Mutating an antibody Fv against a YjbQ family protein

The target is a YjbQ family protein: MTKISINTLKNENIIDITDKVNEEIAKNKMTEGEIFLYLPHTTCALVVTEKTDSAYKYDFLKASKEMVKNYAFKHVGGNGEAHFKAAVFGTSRNLIVSNGKLLLGEWQGIFLVEFDGPRNREIMIKFRA

The starting Fv, with its heavy and light chains each numbered sequentially, is: VH: DVQLKQSGPGLVQPSQSLSITCTVSGFSLTSDSVHWVRQSPGKGLEWLGVILGNGETAYNAAFISRLTISKDNSKSQVFFKMNSLQANDTGIYYCGREYSVDPMSYWGQGTSVTVSS VL: DIQMTQTTSSLSASLGDRVTISCRASQDIDDELNWYQQKPDGTVKLLIYYSYLLQSGVPSRFSGSGSGTDYSLTISNLEQEDIATYFCQQDYTTRNTFGGGTKLEIK

In silico complex, binder last:
Amino acid sequence: MTKISINTLKNENIIDITDKVNEEIAKNKMTEGEIFLYLPHTTCALVVTEKTDSAYKYDFLKASKEMVKNYAFKHVGGNGEAHFKAAVFGTSRNLIVSNGKLLLGEWQGIFLVEFDGPRNREIMIKFRA
Amino acid sequence: DVQLKQSGPGLVQPSQSLSITCTVSGFSLTSDSVHWVRQSPGKGLEWLGVILGNGETAYNAAFISRLTISKDNSKSQVFFKMNSLQANDTGIYYCGREYSVDPMSYWGQGTSVTVSS
Amino acid sequence: DIQMTQTTSSLSASLGDRVTISCRASQDIDDELNWYQQKPDGTVKLLIYYSYLLQSGVPSRFSGSGSGTDYSLTISNLEQEDIATYFCQQDYTTRNTFGGGTKLEIK
């Protein structure tokens, strides 16, 4: 098992991690199999979504904000919406490795979504052949 | 409607403290961030600091020793306090809303601050 | 902190001209660059965000471009109402810094 460490730089963001994941696959020398990606965090998420339009980043994050904007969270820490959004979008993904890299469709990437940054975020990767 | 209303104009004597209250409506301080920016005579806009929804703050390095930003989420108020004012701190001070990844599109009306000698 | 530099502090142009205002960041900011207009009365409006995205209600004669460390705001077909000071600003980090501004005058 290995990990990727990312320092997120602002409160909300969506970060393409596809290349970083493929680098770890190459270091592991896996050509075929599956990987499990896991965030040991409660305020960030992993998503496989559209990668070719940078404006979609704004659509994703703003739509996620609109989803909760009228709810008054009771969480004492003041970041209840971030906890909720991370749980909704999910903190883990199983992905397929083929020909030494992630098997992704033409328009897909794997992204880290930050809801409560800036923070150091770790992405755990487990390989299964 | 999103609004940010700032406390009235300030006349401050040298070495004293400046306090501004930014009262917000139409959004939640637990959800959105509030930035502070000033404009000095003959200078452009200068970012001073931010308070995030979770209460964490960040400050411009030039101001970190004398600037404190805090808030009361239940009263929808953000508090700006800057100590040890000098004449070159004269200017207009703004609070502004950051919504998700959107930059500041909603600004307070500004607080004119004069540091007289 | 990331420094934002607008080397041109003042610019004169004629009505109908195409004007370009430049901004340079001290490091790569991954297109996280915004443009603001400050009118002579002091009011500030957001024009462009994320380097090239037009804010709602901003005329299409405004456009933004650039990547990495070098960014530009272009105004095509300059109009009288475009007399203003233009600021770039990065929001790549929570510590949002501004450029020094470029004052645009109509001759």

All structures and outcomes here are computed predictions, and none has been tested in the laboratory.

Problem 1. What does light Thr93Asn, in CDR-L3, do to the starting design?

Solution. The mutation is predicted to be neutral, so the starting design remains the incumbent, the best design so far. Light Thr93 rests against target Leu9, whereas asparagine only grazes target Leu9 and Lys10. Threonine's methyl group is a more natural partner for leucine than a polar amide is, but neighbouring light Thr94 gains a contact with target Pro118, which may offset the loss.

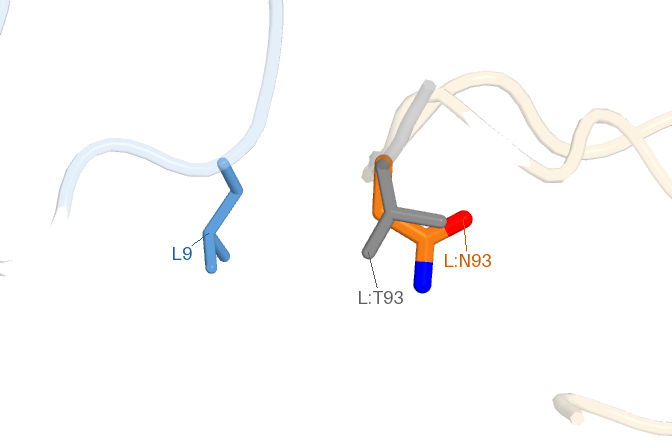
Light Thr93Asn beside target Leu9, with the old side chain in gray, the new one in orange and the target in blue. These views use one predicted model apiece and draw its polar contacts as dashes; the discussion ignores those that don't recur across predictions.

Problem 2. How does heavy Ser33Tyr, in CDR-H1, fare?

Solution. This mutant scores far below the incumbent and is dropped. The serine makes only slight contact with target Asn11. Tyrosine lies against that residue and hydrogen bonds to its side chain and backbone, while heavy Val101 gains contact with target Glu12.

Elsewhere, however, heavy Ser31 loses its backbone hydrogen bond to target Lys65, heavy Asn54 its hydrogen bond to target Asp116, and heavy Glu56 its salt bridge to target Arg119. The large ring probably makes room for itself at the expense of the surrounding loops.

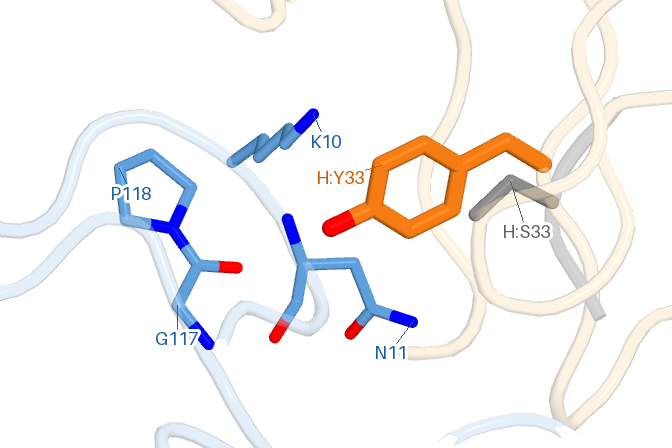
Heavy Ser33Tyr with target Lys10, Asn11, Gly117 and Pro118.

Problem 3. Does heavy Ser100Arg, in CDR-H3, change the prediction?

Solution. It is expected to hurt badly, and the serine stays. Heavy Ser100 hydrogen bonds to target Glu12 and sits against target Lys65. Arginine forms a salt bridge with Glu12 and a hydrogen bond with target Asn11, but gives up the Lys65 contact. The bridge from heavy Glu56 to target Arg119 also goes, as does the packing of heavy Asp102 against target Lys62. The positive charge suits Glu12, so the likelier trouble is fitting so long a side chain here.

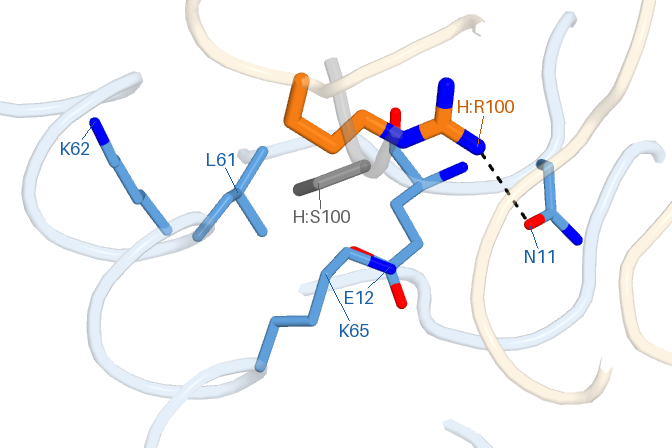
Heavy Ser100Arg among target Asn11, Glu12, Leu61, Lys62 and Lys65.

Problem 4. What follows from heavy Tyr99Pro, in the same loop?

Solution. Proline is predicted to destabilize the complex severely and is not kept. Heavy Tyr99 lies against Lys65 and hydrogen bonds to Glu66, both in a target helix. The proline cannot be placed reliably, so its contacts are unknown. On general grounds, it lacks tyrosine's aromatic ring and hydroxyl, and its constrained backbone may also distort CDR-H3.

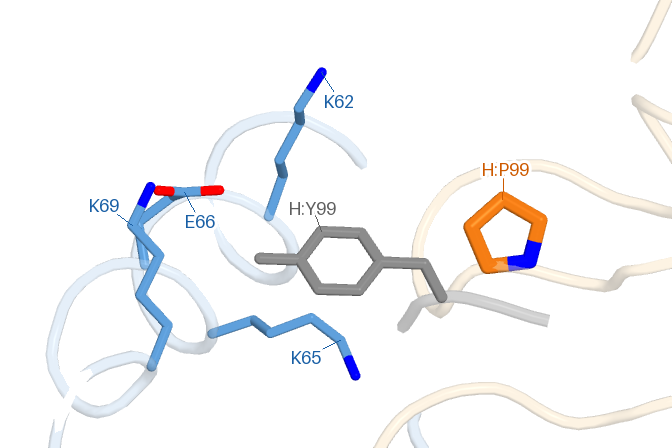
Heavy Tyr99Pro with target Lys62, Lys65, Glu66 and Lys69.

Problem 5. Light Glu32Leu replaces an acid in CDR-L1 with a hydrophobic side chain. What is the effect?

Solution. The mutant scores about level with the incumbent, which stays. Light Glu32 forms salt bridges with target Lys10 and Lys57, while leucine merely brushes Lys10. Meanwhile heavy Tyr99 settles against target Glu66, heavy Asp102 hydrogen bonds to target Tyr58, and light Tyr50 trades its contact with Tyr58 for a hydrogen bond to the backbone of target Ser54. These adjustments may compensate, or the salt bridges may be worth little once the cost of taking charges out of water is paid.

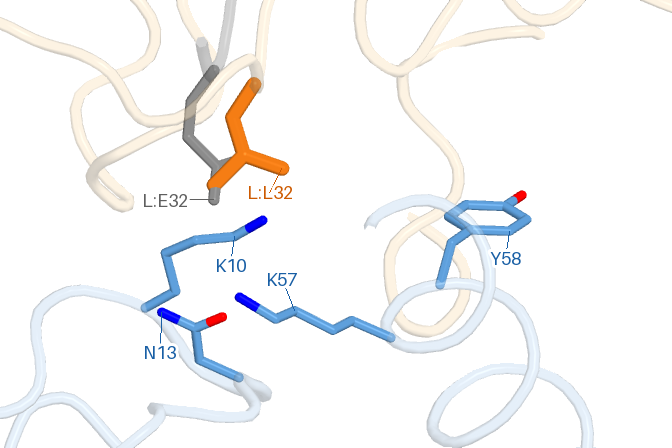
Light Glu32Leu near target Lys10, Asn13, Lys57 and Tyr58.

Problem 6. How does heavy Tyr99Glu compare with the incumbent?

Solution. It is predicted to be strongly deleterious and is discarded. Tyrosine's contact with target Lys65 and hydrogen bond to target Glu66 disappear, and the new carboxylate ends up close to that of Glu66. Heavy Glu56 also loses its salt bridge to target Arg119. Despite the lysines nearby, repulsion between the two acids probably adds to the cost of losing the ring.

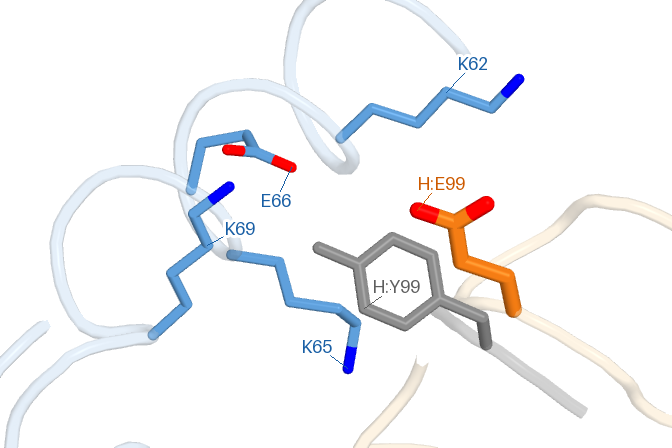
Heavy Tyr99Glu with target Lys62, Lys65, Glu66 and Lys69.

Problem 7. One mutant combines heavy Gly53Asn in CDR-H2, light Tyr52Phe in CDR-L2 and light Asp91Ser in CDR-L3. What happens?

Solution. The combination is expected to help, and all three mutations enter the new incumbent. Heavy Gly53 only skims target Gly78, whereas asparagine supplies an amide that hydrogen bonds to target Asn11. Light Tyr52Phe removes a hydroxyl and the hydrogen bond to target Ser54, leaving faint contact with target Ala55. Light Asp91Ser removes a charge but preserves the hydrogen bond to target Lys10, which comes from the binder's backbone. Heavy Thr30 also comes to rest on target Gly78.

The new bond to Asn11 is a plausible source of the gain, but no mutation is tested alone, so none can take the credit.

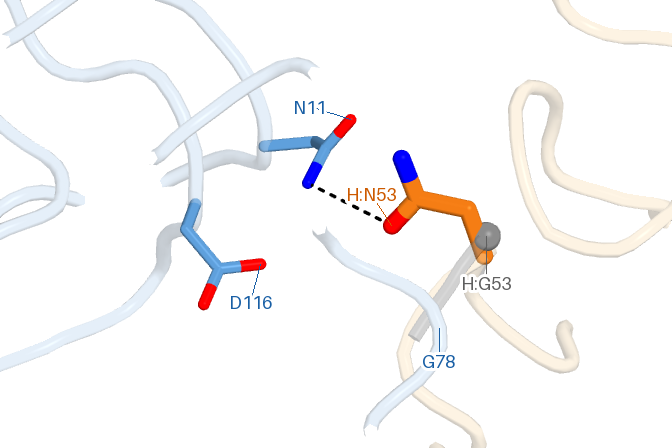
Heavy Gly53Asn with target Asn11, Gly78 and Asp116.

Problem 8. What does light Asp31His, in CDR-L1, do to this incumbent?

Solution. It is predicted to stabilize the complex and is carried forward. The aspartate has no consistent contact with the target. Histidine reaches target Ser54, lying against it and forming a hydrogen bond. Its polar ring seems to put an idle position to use, apparently outweighing a lost hydrogen bond between heavy Ser31 and target Lys65.

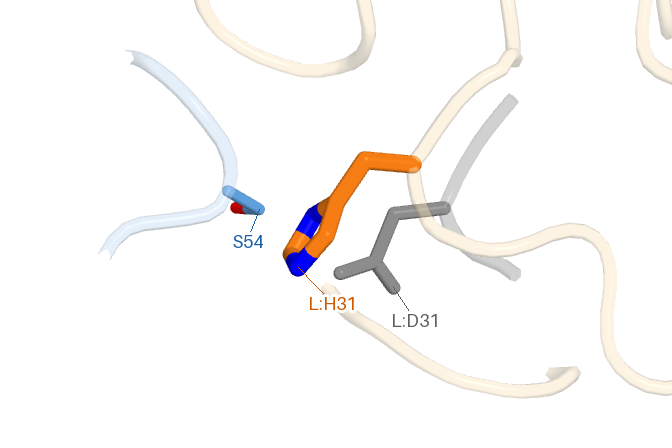
Light Asp31His beside target Ser54.

Problem 9. Where does heavy Glu56Ile, in CDR-H2, place the design?

Solution. The mutant scores above the incumbent and replaces it. Although heavy Glu56 pairs with target Arg119 in the starting design, by this stage it makes only marginal contact with Arg119 and target Pro118. Isoleucine fits against Pro118, whose nonpolar ring suits a branched hydrocarbon. Heavy Leu52 now also meets target Asn11, and heavy Asn54 hydrogen bonds to the backbone of target Asp116 and Gly117, which suggests that the whole loop sits more snugly.

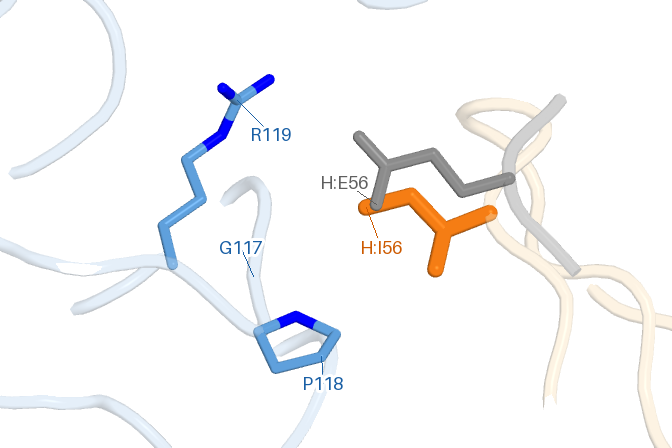
Heavy Glu56Ile with target Gly117, Pro118 and Arg119.

Problem 10. What is the joint effect of heavy Tyr99His and heavy Val101Tyr in CDR-H3, with light Tyr50Trp in CDR-L2?

Solution. Together they are expected to hurt a great deal, and none is kept. In the incumbent, heavy Tyr99 lies across target Lys62, Lys65 and Glu66 and hydrogen bonds to the last, whereas histidine scarcely reaches Lys62. Heavy Tyr101 retains valine's contacts with target Tyr58 and Leu61 and adds target Lys10 and Glu12. Light Trp50 retains tyrosine's contacts with target Ser54 and Tyr58, adding target Lys57 and a further hydrogen bond to Ser54.

Elsewhere, heavy Thr30 leaves target Gly78, heavy Asp32 loses its salt bridge to Lys65, and heavy Asp102 no longer rests against Lys62. The loss of Tyr99 may dominate, or the larger rings may crowd the interface; this mutant cannot separate the two.

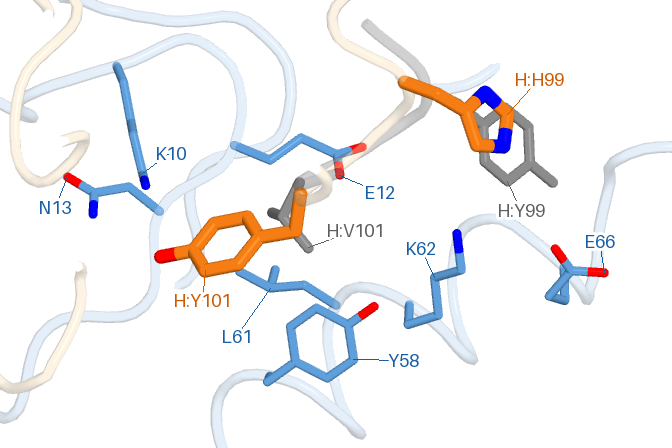
Heavy Val101Tyr and heavy Tyr99His with target Lys10, Glu12, Tyr58, Leu61, Lys62 and Glu66.

Problem 11. How does a mutant fare with heavy Asp32Tyr in CDR-H1, heavy Ile56Leu in CDR-H2 and light Tyr50Asn in CDR-L2?

Solution. It scores far below the incumbent and is set aside. Heavy Tyr32 still meets target Lys65, but without aspartate's salt bridge. Heavy Leu56 fails to hold isoleucine's contact with target Pro118. Light Asn50 only grazes target Ser54 and Ala55, where tyrosine lies against Ser54 and target Tyr58 and hydrogen bonds to the Ser54 backbone.

Light Glu32 gains a salt bridge to target Lys57, and light Leu53 gains contact with Ala55. However, heavy Asn54 loses its bond to the target Gly117 backbone, heavy Tyr99 its packing against target Glu66, and heavy Asp102 its bond to Tyr58. Each mutation removes an interaction, so the blame may be shared.

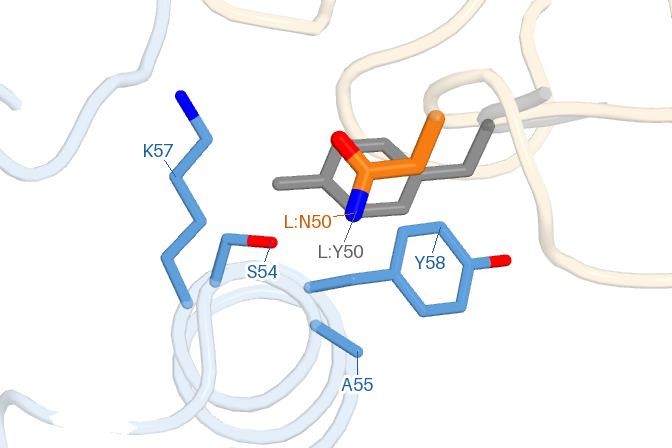
Light Tyr50Asn with target Ser54, Ala55, Lys57 and Tyr58.

Problem 12. What is predicted for heavy Ser100Trp, in CDR-H3?

Solution. Tryptophan is predicted to destabilize the complex greatly, so the incumbent stands. Like serine it contacts target Lys65, and it adds target Lys62, but the hydrogen bond to target Glu12 is gone. Its neighbours suffer too: heavy Tyr99 loses packing against target Glu66, heavy Val101 leaves target Leu61, and heavy Asp102 loses its hydrogen bond to target Tyr58. Taken with the arginine result, this suggests that the position has little room for bulk.

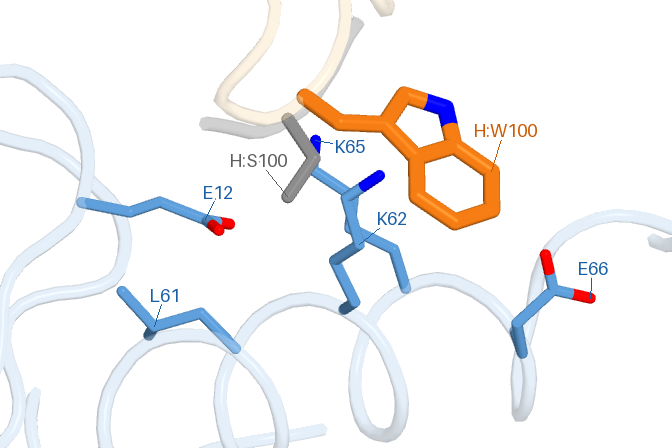
Heavy Ser100Trp among target Glu12, Leu61, Lys62, Lys65 and Glu66.

Problem 13. Heavy Tyr99Leu exchanges an aromatic side chain for an aliphatic one. Does it matter?

Solution. The mutation is predicted to be highly deleterious, and tyrosine is retained. Leucine keeps the contact with target Lys65 but loses those with target Lys62 and Glu66, including the hydrogen bond. Farther off, heavy Ile56 leaves target Pro118, and light Thr94 loses a hydrogen bond to the target Leu9 backbone while gaining contact with target Lys10. Hydrophobicity alone appears insufficient here, and tyrosine's reach and hydroxyl probably both matter.

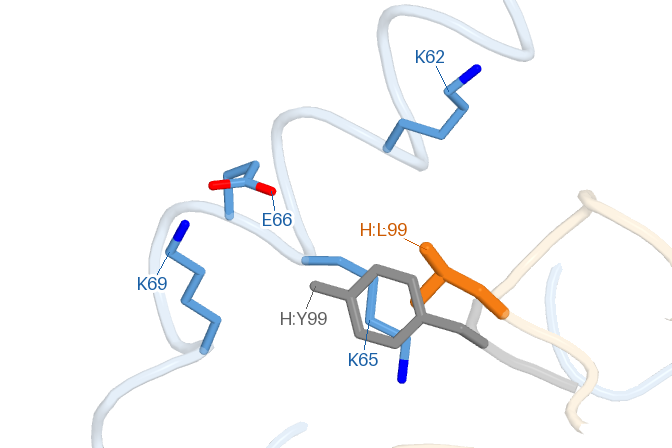
Heavy Tyr99Leu with target Lys62, Lys65, Glu66 and Lys69.

Problem 14. What does heavy Ser105Ala, also in CDR-H3, do?

Solution. It is predicted to be neutral, and the incumbent is unchanged. Neither serine nor alanine makes lasting contact with the target, which probably explains why removing the hydroxyl makes so little difference.

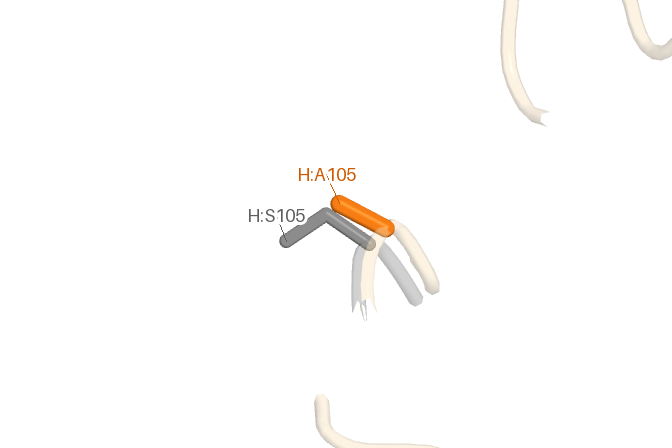
Heavy Ser105Ala, with no target residue near enough to be drawn.

The best design overall is the mutant from Problem 9, which scores far above the start. It carries heavy Gly53Asn and Glu56Ile, together with light Asp31His, Tyr52Phe and Asp91Ser.

Its sequence is: VH: DVQLKQSGPGLVQPSQSLSITCTVSGFSLTSDSVHWVRQSPGKGLEWLGVILNNGITAYNAAFISRLTISKDNSKSQVFFKMNSLQANDTGIYYCGREYSVDPMSYWGQGTSVTVSS VL: DIQMTQTTSSLSASLGDRVTISCRASQDIDHELNWYQQKPDGTVKLLIYYSFLLQSGVPSRFSGSGSGTDYSLTISNLEQEDIATYFCQQSYTTRNTFGGGTKLEIK

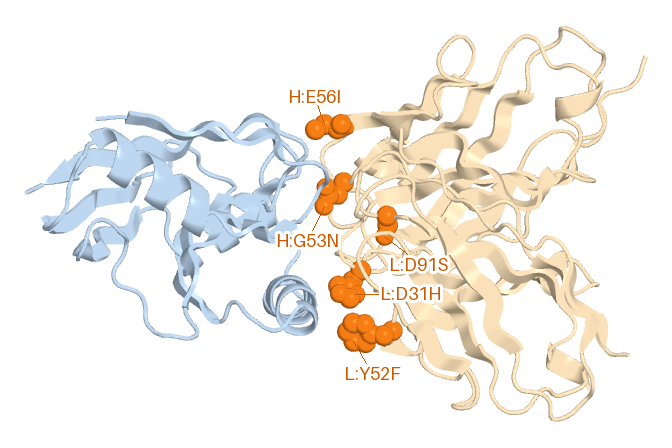
The whole final complex, with the target in pale blue, the binder in pale orange and the side chains that differ from the start as orange spheres.

Against this target, the predictions favor a CDR-H3 fitted closely to the helical surface. They call for tyrosine at heavy 99, across target Lys62, Lys65 and Glu66, and a small serine at heavy 100, bonded to target Glu12. Heavy Val101 and light Tyr49, Tyr50 and Leu53 supply nonpolar and aromatic surface around target Tyr58. The acids heavy Asp32 and Asp102 pair with target Lys65 and Lys62 respectively. These nonpolar and acidic residues are supported by their modelled contacts, as none is mutated alone.

Around that core, the predictions favor isoleucine at heavy 56 against target Pro118 and histidine at light 31 against target Ser54. Heavy Asn53 and Asn54 offer amides to the target loops at Asn11 and Asp116, although the gain with Asn53 is seen only in combination. Light Tyr92, Thr93 and Thr94 hold target Leu9. Light 32, light 93 and heavy 105 each tolerate the one substitution tried.

The predictions argue against replacing heavy Tyr99, placing an acid beside target Glu66, or adding bulk at heavy 33 or 100, where a larger side chain gains contacts of its own while its neighbours lose theirs.